# Fitting a helical minibinder to a MerR-type domain

A surface that mixes hydrophobic and charged side chains poses a chemical problem: a binder has to cover the oily parts while leaving each nearby charge with either water or a suitable partner. The target here, an HTH merR-type domain-containing protein, presents such a surface to a 66-residue minibinder that meets it with two helices.

Target sequence: MTIAEVSRKYNLSADTLRYYERIGLIPTVHRSKSGIRDYTVEDCAWVEFAKCMRGAGIQVEALIEYVSLFQQGEDTTEARKQILIEQRELLLERMEEMRQTLERLNSKIDRYEQTVAVAEQKLRRE

Starting binder sequence: MTREELEALLEDIGVANFKISKAFLKFLKKQGIITEKERAQLLDDSVQATIDTNDAILKGFDAANQ

This is the structural model for those sequences.
């Protein structure tokens, strides 16, 4: 697939795709004999992986390290798994922080409704 | 300047900014000015800022050269 086709398929600009390759978020993309980027099925799988992981908030450096380890070979499987475990723990921490914020917001809404109801009841008696 | 020349320039600038940001944020963390959590988040933010800036510049270029 051409970079234009990949850009449309994954809704990432061609500039973003080249930038990801240059900083190591995806492996070096296969080239045709003429040197033009020719994305294989594997190259596209990496684009999708990078997009999904970045969308989930996985750290850029963690993804770069993951890609680098994959390129070193299969004996890095345990190290790559450990990266994903660490990122999962960071994600769980963020989810708990969001849950606590939601709880505080719900409490404020409940107190607001109670305050309004009390104020309305008072006006009706007076 | 052609669109292709601008794209190549923006790529080189983006890579340079990533390297500089990474080094500077590492220095700030070593000095105790920012936490590891802040360092990682600021680097992530710098990557997204490069993407957003390049997209905006290319849109402006295209509009000016329609």
């Amino acid at each position: 697939m051409t970079i234009a086709e990949v850009s449309r398929k994954y809704n990432l600009s061609a500039d973003t795709l080249r930038y990801y390759e240059r900083i190591g978020l995806i492996p070096t993309v296969h080239r045709s004999k003429s040197g033009i980027r020719d994305y294989t099925v594997e190259d596209c799988a990496w684009v999708e992986f990078a997009k999904c992981m970045r969308g989930a908030g996985i750290q850029v450096e963690a993804l770069i390290e993951y890609v680098s380890l994959f390129q070193q070979g299969e004996d890095t499987t345990e190290a790559r798994k450990q990266i994903l475990i660490e990122q999962r723990e960071l994600l769980l921490e963020r989810m708990e922080e969001m849950r606590q914020t939601l709880e505080r917001l719900n409490s404020k809404i409940d107190r607001y409704e109670q305050t309004v109801a009390v104020a309305e009841q008072k006006l009706r008696r007076e | 300047m052609t669109r292709e020349e601008l794209e190549a320039l923006l790529e080189d600038i983006g890579v340079a900014n990533f390297k500089i940001s990474k080094a500077f944020l590492k220095f700030l963390k070593k000095q105790g000015i920012i936490t590891e959590k802040e360092r990682a988040q600021l680097l992530d933010d710098s990557v997204q800022a490069t993407i957003d800036t390049n997209d905006a510049i290319l849109k402006g270029f295209d509009a000016a050269n329609q």

All structures and changes in binding described here are computed, and none has been checked by experiment. Each mutant is compared with the working design, meaning the best binder up to that point.

## The polar contacts around target Arg54 and Glu61

With the mutation of binder aspartate 44 to alanine, predicted association with the target seems to deteriorate. Asp44, on helix 2, forms a salt bridge with target Arg54, rests against target Val60 and hydrogen bonds to that valine's backbone. Alanine can make neither polar interaction and hardly reaches either residue, which probably explains the loss. Aspartate stays.

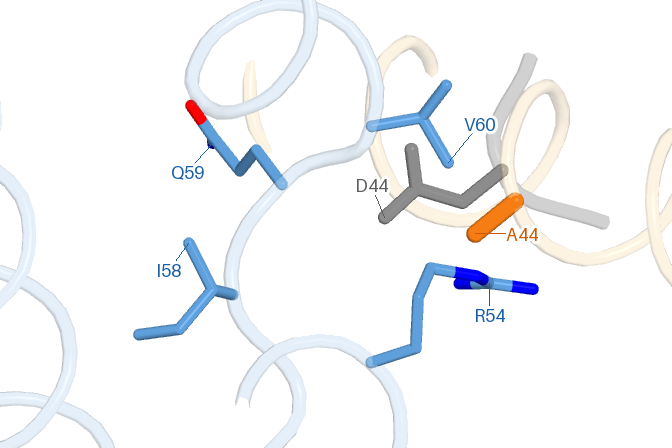
Aspartate 44 to alanine, with the old side chain in gray, the new one in orange, and target residues, including Arg54 and Val60, in blue. Only one of the repeated predictions is pictured each time, with dashes for its possible hydrogen bonds; the discussion ignores those that don't recur across predictions.

Changing binder lysine 22 to arginine likely favors complex formation, according to the prediction. Both side chains reach from helix 1 to form a salt bridge with target Glu61. Arginine's flat guanidinium group may pair better with the carboxylate, although the contacts do not establish this, and binder Phe18 even loses touch with target Val60. Arg22 enters the working design.

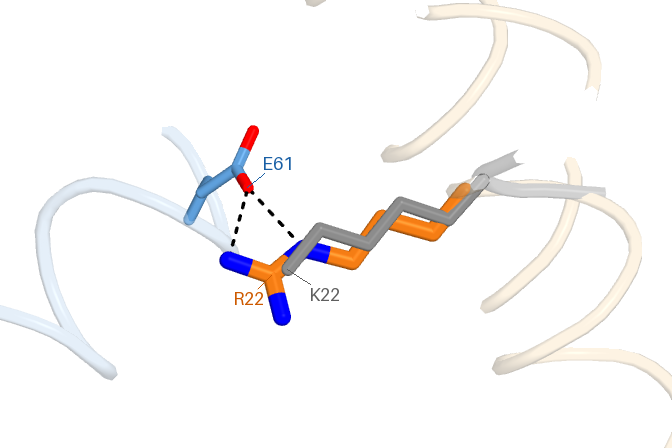
Binder lysine 22 to arginine, beside target Glu61.

When binder arginine 22 goes to phenylalanine, computed binding deteriorates relative to the working design. The ring still lies against target Glu61, but it cannot form the salt bridge, and binder Leu43 loses its contact with the same glutamate. This suggests that the position needs charge more than bulk, and arginine is retained.

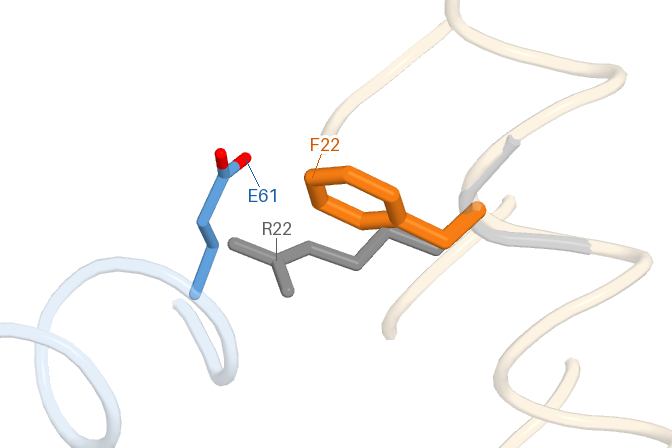
Binder arginine 22 to phenylalanine, beside target Glu61.

The aspartate 44 to glutamate mutant is predicted to be a weaker binder than the working design. It keeps the salt bridge to target Arg54 and still touches target Val60, but loses the backbone hydrogen bond and the contact with target Gln59. The extra methylene group probably carries the carboxylate out of position, so the mutation is dropped.

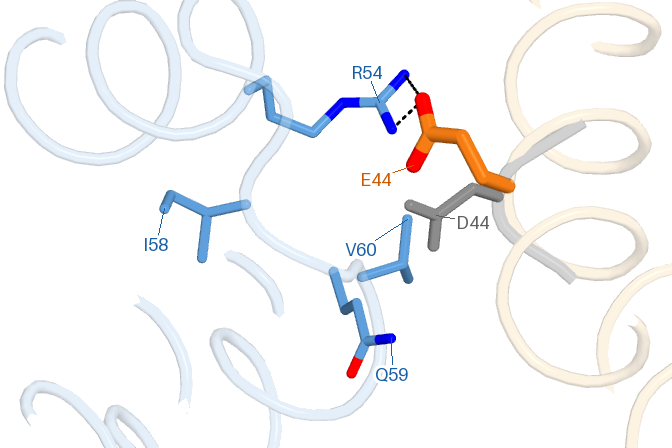
Aspartate 44 to glutamate, with target Arg54, Gln59 and Val60.

## The hydrophobic patch and its polar neighbors

Comparing phenylalanine 18 to threonine with the working design gives the working design a large predicted advantage. On helix 1, Phe18 covers target Ile23 and Ile64. Threonine keeps the Ile23 contact and adds a hydrogen bond to target Tyr19, but no longer reaches Ile64. The new bond apparently cannot repay the loss of a broad hydrophobic ring.

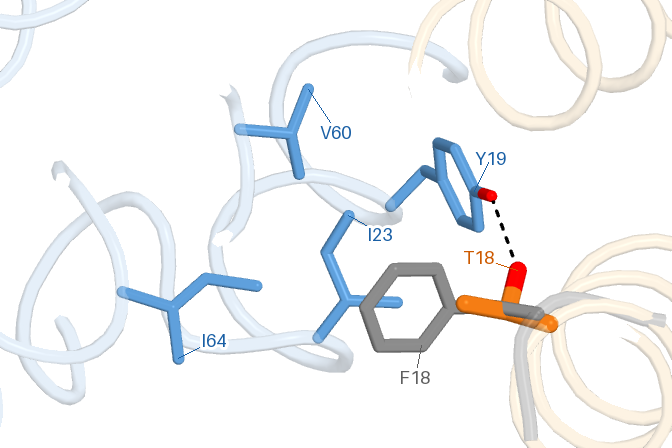
Phenylalanine 18 to threonine, with target Tyr19, Ile23 and Ile64.

According to the structural model, lysine 37 to aspartate leaves binding about the same. Lys37, on helix 2, forms a salt bridge with target Glu97, whereas aspartate finds no lasting partner. The bridge seems to be worth little, as often happens when water competes for both charges. The working design keeps lysine.

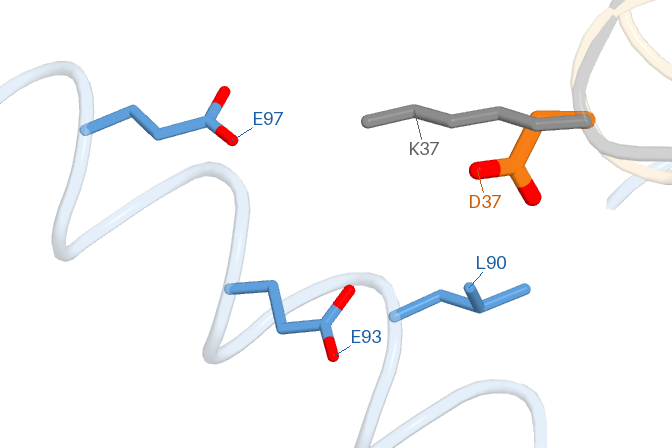
Lysine 37 to aspartate, with target Leu90, Glu93 and Glu97.

With aspartate 44 to serine, the modelled association appears to weaken. Serine preserves the hydrogen bond to the backbone of target Val60 but gives up target Arg54 and Gln59, and binder Lys37 also loses its salt bridge. Taken with the glutamate mutant, this suggests that position 44 needs the salt bridge and the backbone bond together. Aspartate remains.

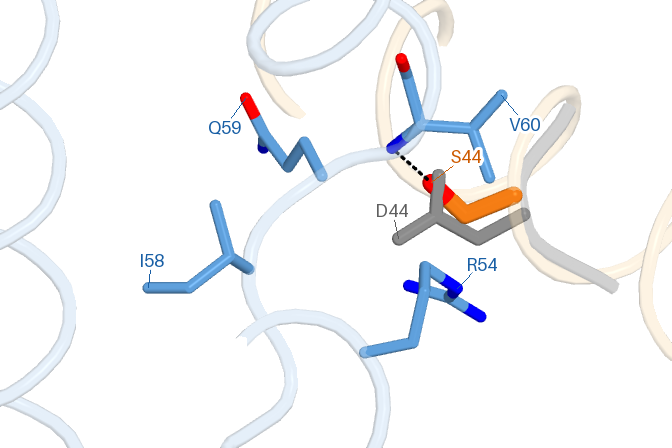
Aspartate 44 to serine, with target Arg54, Gln59 and Val60.

Valine 47 to serine is expected to strongly disfavor complex formation. Val47, on helix 2, nestles against target Ile23 and Val60. The mutant cannot be placed reliably on the target, so its contacts are unknown. A small hydroxyl-bearing side chain is plausibly a poor match for these hydrophobic neighbors, and valine is kept.

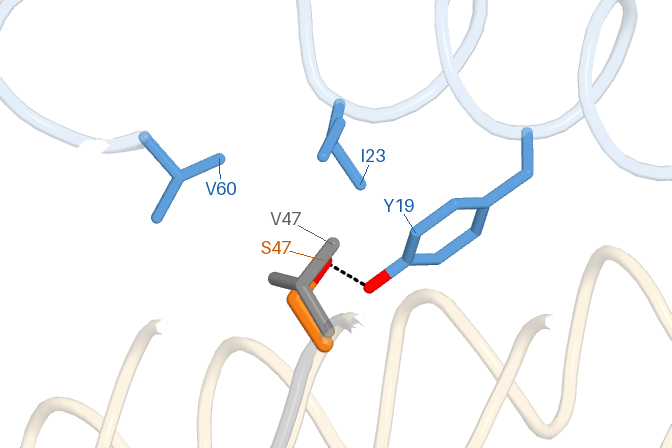
Valine 47 to serine, with target Tyr19, Ile23 and Val60.

## Around target Tyr19

On changing threonine 50 to methionine, predicted binding falls below that of the working design. Either residue leans on target Tyr19 from helix 2. In the mutant, the backbone of binder Gly14 gains a hydrogen bond to that tyrosine, while binder Glu7 comes near the like charge of target Asp15. These mixed changes offer no clear explanation, and threonine stays.

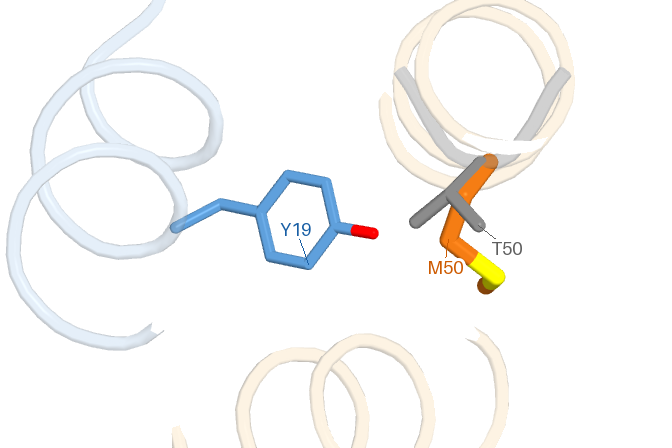
Threonine 50 to methionine, beside target Tyr19.

As a variant of the working design, glycine 14 to serine is computed to be a stronger binder. Glycine, on helix 1, only grazes target Tyr19, whereas serine sits against it, although binder Val47 loses contact with target Ile23 in this model. Serine may fill a small gap, and replacing flexible glycine may also steady the helix. Ser14 is carried forward alongside binder Arg22.

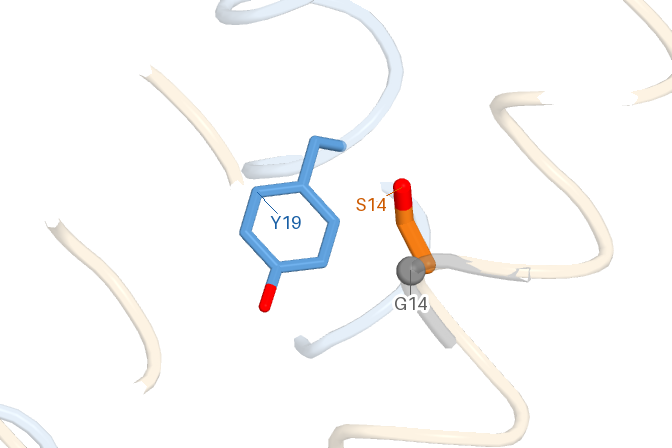
Glycine 14 to serine, beside target Tyr19.

## The polar flanks of the site

Between alanine 40 to tryptophan and the working design, the predicted advantage goes to the working design. Ala40, on helix 2, touches target Gln59, and tryptophan extends this to target Glu61, Gln87 and Leu90. Farther along the helix, however, binder Ile51 loses target Thr16 and Tyr20. The bulky ring may shift the helix, gaining local contact at the expense of fit elsewhere.

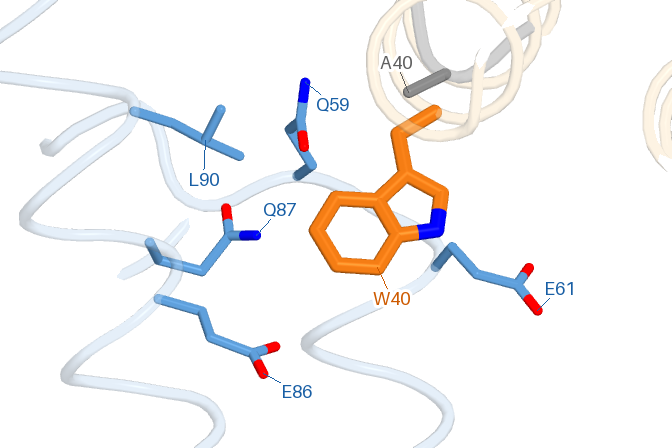
Alanine 40 to tryptophan, with target Gln59, Glu61, Gln87 and Leu90.

In the model, aspartate 12 to glutamate increases binding to the target. Both acids form a salt bridge from helix 1 to the target's own Arg22, so the contacts alone do not explain the gain. Glutamate's longer reach or its greater preference for helices could contribute. Glu12 joins the working design.

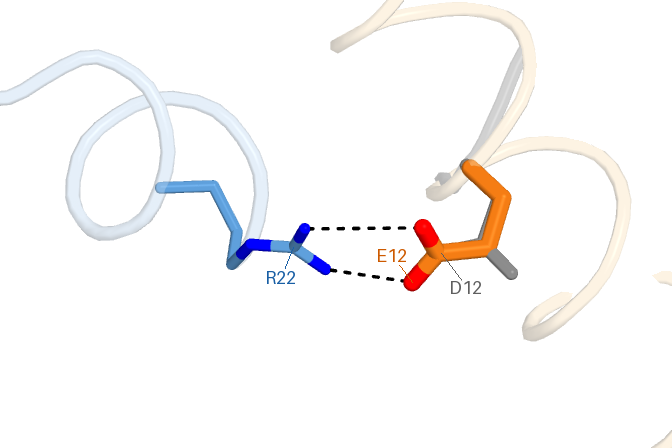
Aspartate 12 to glutamate, beside target Arg22.

With leucine 43 to histidine, computed association seems to deteriorate sharply. Leu43, on helix 2, lies along target Glu61, while histidine contacts target Val60 instead. Binder Arg39 loses its salt bridge to Glu61, and binder Asp55 loses its hydrogen bond to target Ser13. The polar ring may disturb how the whole helix sits, and leucine is retained.

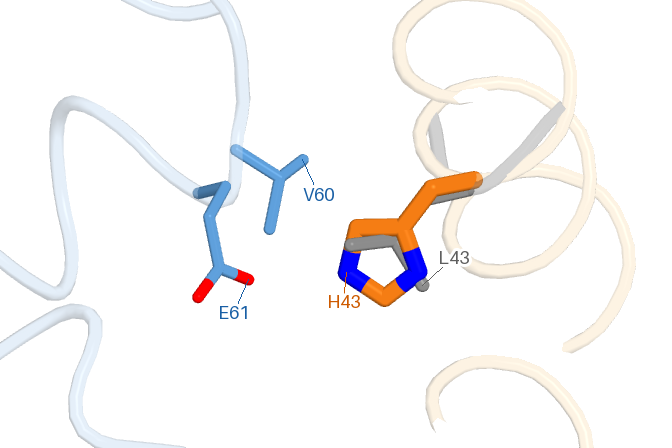
Leucine 43 to histidine, with target Val60 and Glu61.

Leucine 58 to asparagine is predicted to leave complex formation essentially unaffected. At this helix 2 position, a packing contact with target Asp15 becomes a hydrogen bond to it. Elsewhere the binder gains some packing through Glu7 and Phe18, while its Asp55 lets go of target Ser13. These exchanges may roughly cancel, and the mutation is not adopted.

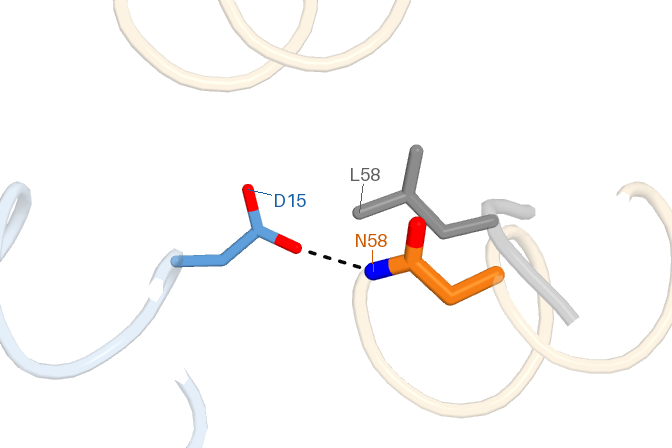
Leucine 58 to asparagine, beside target Asp15.

## Target Val60 and the helix from Asp15 to Ile23

For valine 47 to methionine, modelled binding declines against the working design. Methionine keeps valine's contacts with target Ile23 and Val60 and also reaches target Tyr19 and Arg54. Yet binder Asp44 parts from target Gln59, and binder Ile51 from target Tyr20. The longer side chain probably displaces its neighbors, so valine stays.

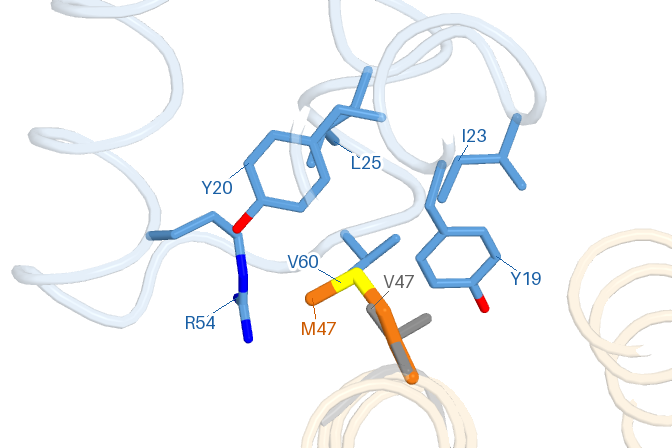
Valine 47 to methionine, with target Tyr19, Ile23, Arg54 and Val60.

The valine 47 to isoleucine mutant is predicted to be a far weaker binder. Isoleucine touches target Ile23 and Val60 just as valine does, but binder Asp44 loses both its contact with target Gln59 and its hydrogen bond to the Val60 backbone. An extra carbon on a stiff, branched side chain may be harder to accommodate than flexible methionine. The mutation is discarded.

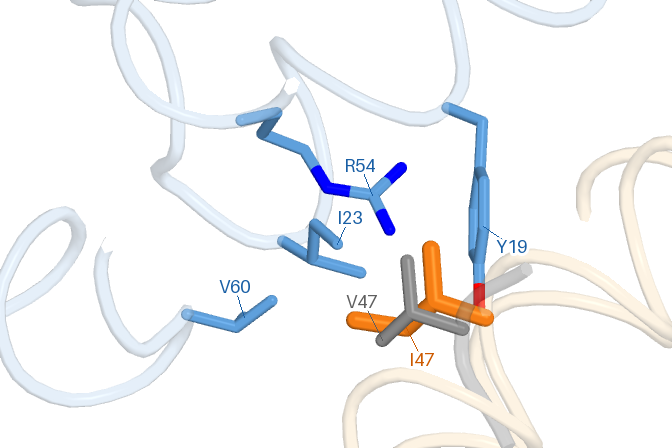
Valine 47 to isoleucine, with target Ile23, Arg54 and Val60.

Setting phenylalanine 18 to lysine against the working design, the prediction favors the working design by a wide margin. No trustworthy arrangement of the mutant complex emerges. Since Phe18 covers target Ile23 and Ile64, a reasonable inference is that lysine both removes hydrophobic packing and brings a charge to a surface that cannot satisfy it.

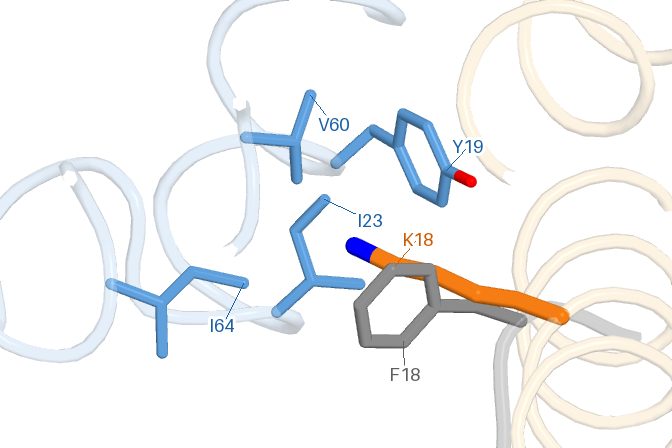
Phenylalanine 18 to lysine, laid onto the working design's pose, with target Ile23 and Ile64.

According to the model, glutamate 7 to alanine makes little difference to binding. Glu7, on helix 1, forms a salt bridge with target Arg18 but also sits near the negative charge of target Asp15. Alanine scarcely reaches either, so an attraction and a repulsion may disappear together. Glutamate remains in the working design.

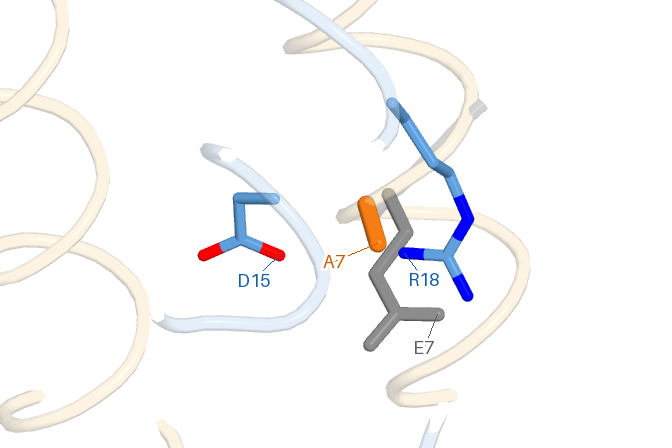
Glutamate 7 to alanine, with target Asp15 and Arg18.

With valine 47 to lysine, predicted association appears to deteriorate greatly. The mutant has no dependable placement from which to read contacts. Lysine is both long and charged, and either property could be costly where valine fits against target Ile23 and Val60. Valine is kept.

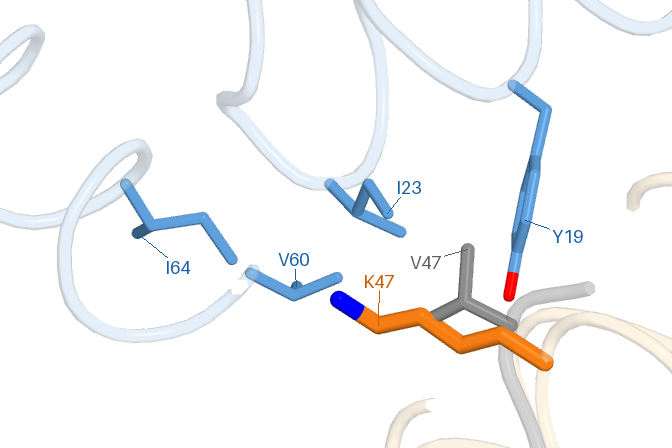
Valine 47 to lysine, laid onto the working design's pose, with target Ile23 and Val60.

## The whole interface

The best design overall combines lysine 22 to arginine, glycine 14 to serine and aspartate 12 to glutamate. It is predicted to bind far better than the starting design, and its interface is modelled with confidence.

Final binder sequence: MTREELEALLEEISVANFKISRAFLKFLKKQGIITEKERAQLLDDSVQATIDTNDAILKGFDAANQ

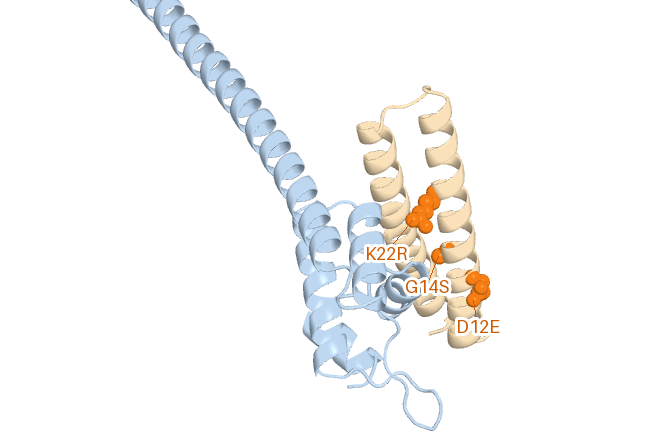
The final complex, with the target in pale blue, the binder in pale orange, and the mutated binder side chains Glu12, Ser14 and Arg22 as orange spheres.

The predictions favor a binder with a closely fitted hydrophobic center: phenylalanine at position 18 over target Ile23 and Ile64, valine at 47 against target Ile23 and Val60, and leucine at 43 alongside target Glu61. Next to these they favor aspartate at 44, the only residue tried there that engages both target Arg54 and the backbone of target Val60.

Around that center, the preferred binder residues are arginine at 22 facing target Glu61, glutamate at 12 facing target Arg22, and serine at 14 against target Tyr19. Binder positions 7, 37 and 58 each tolerate the one substitution tried, so they appear less demanding.

The predictions argue against polar or charged replacements at binder positions 18, 43 and 47, and against trading the positive charge at 22 for an aromatic ring. They also discourage extra bulk at 40, 47 and 50, where compact side chains fare better even when a larger one touches more of the target.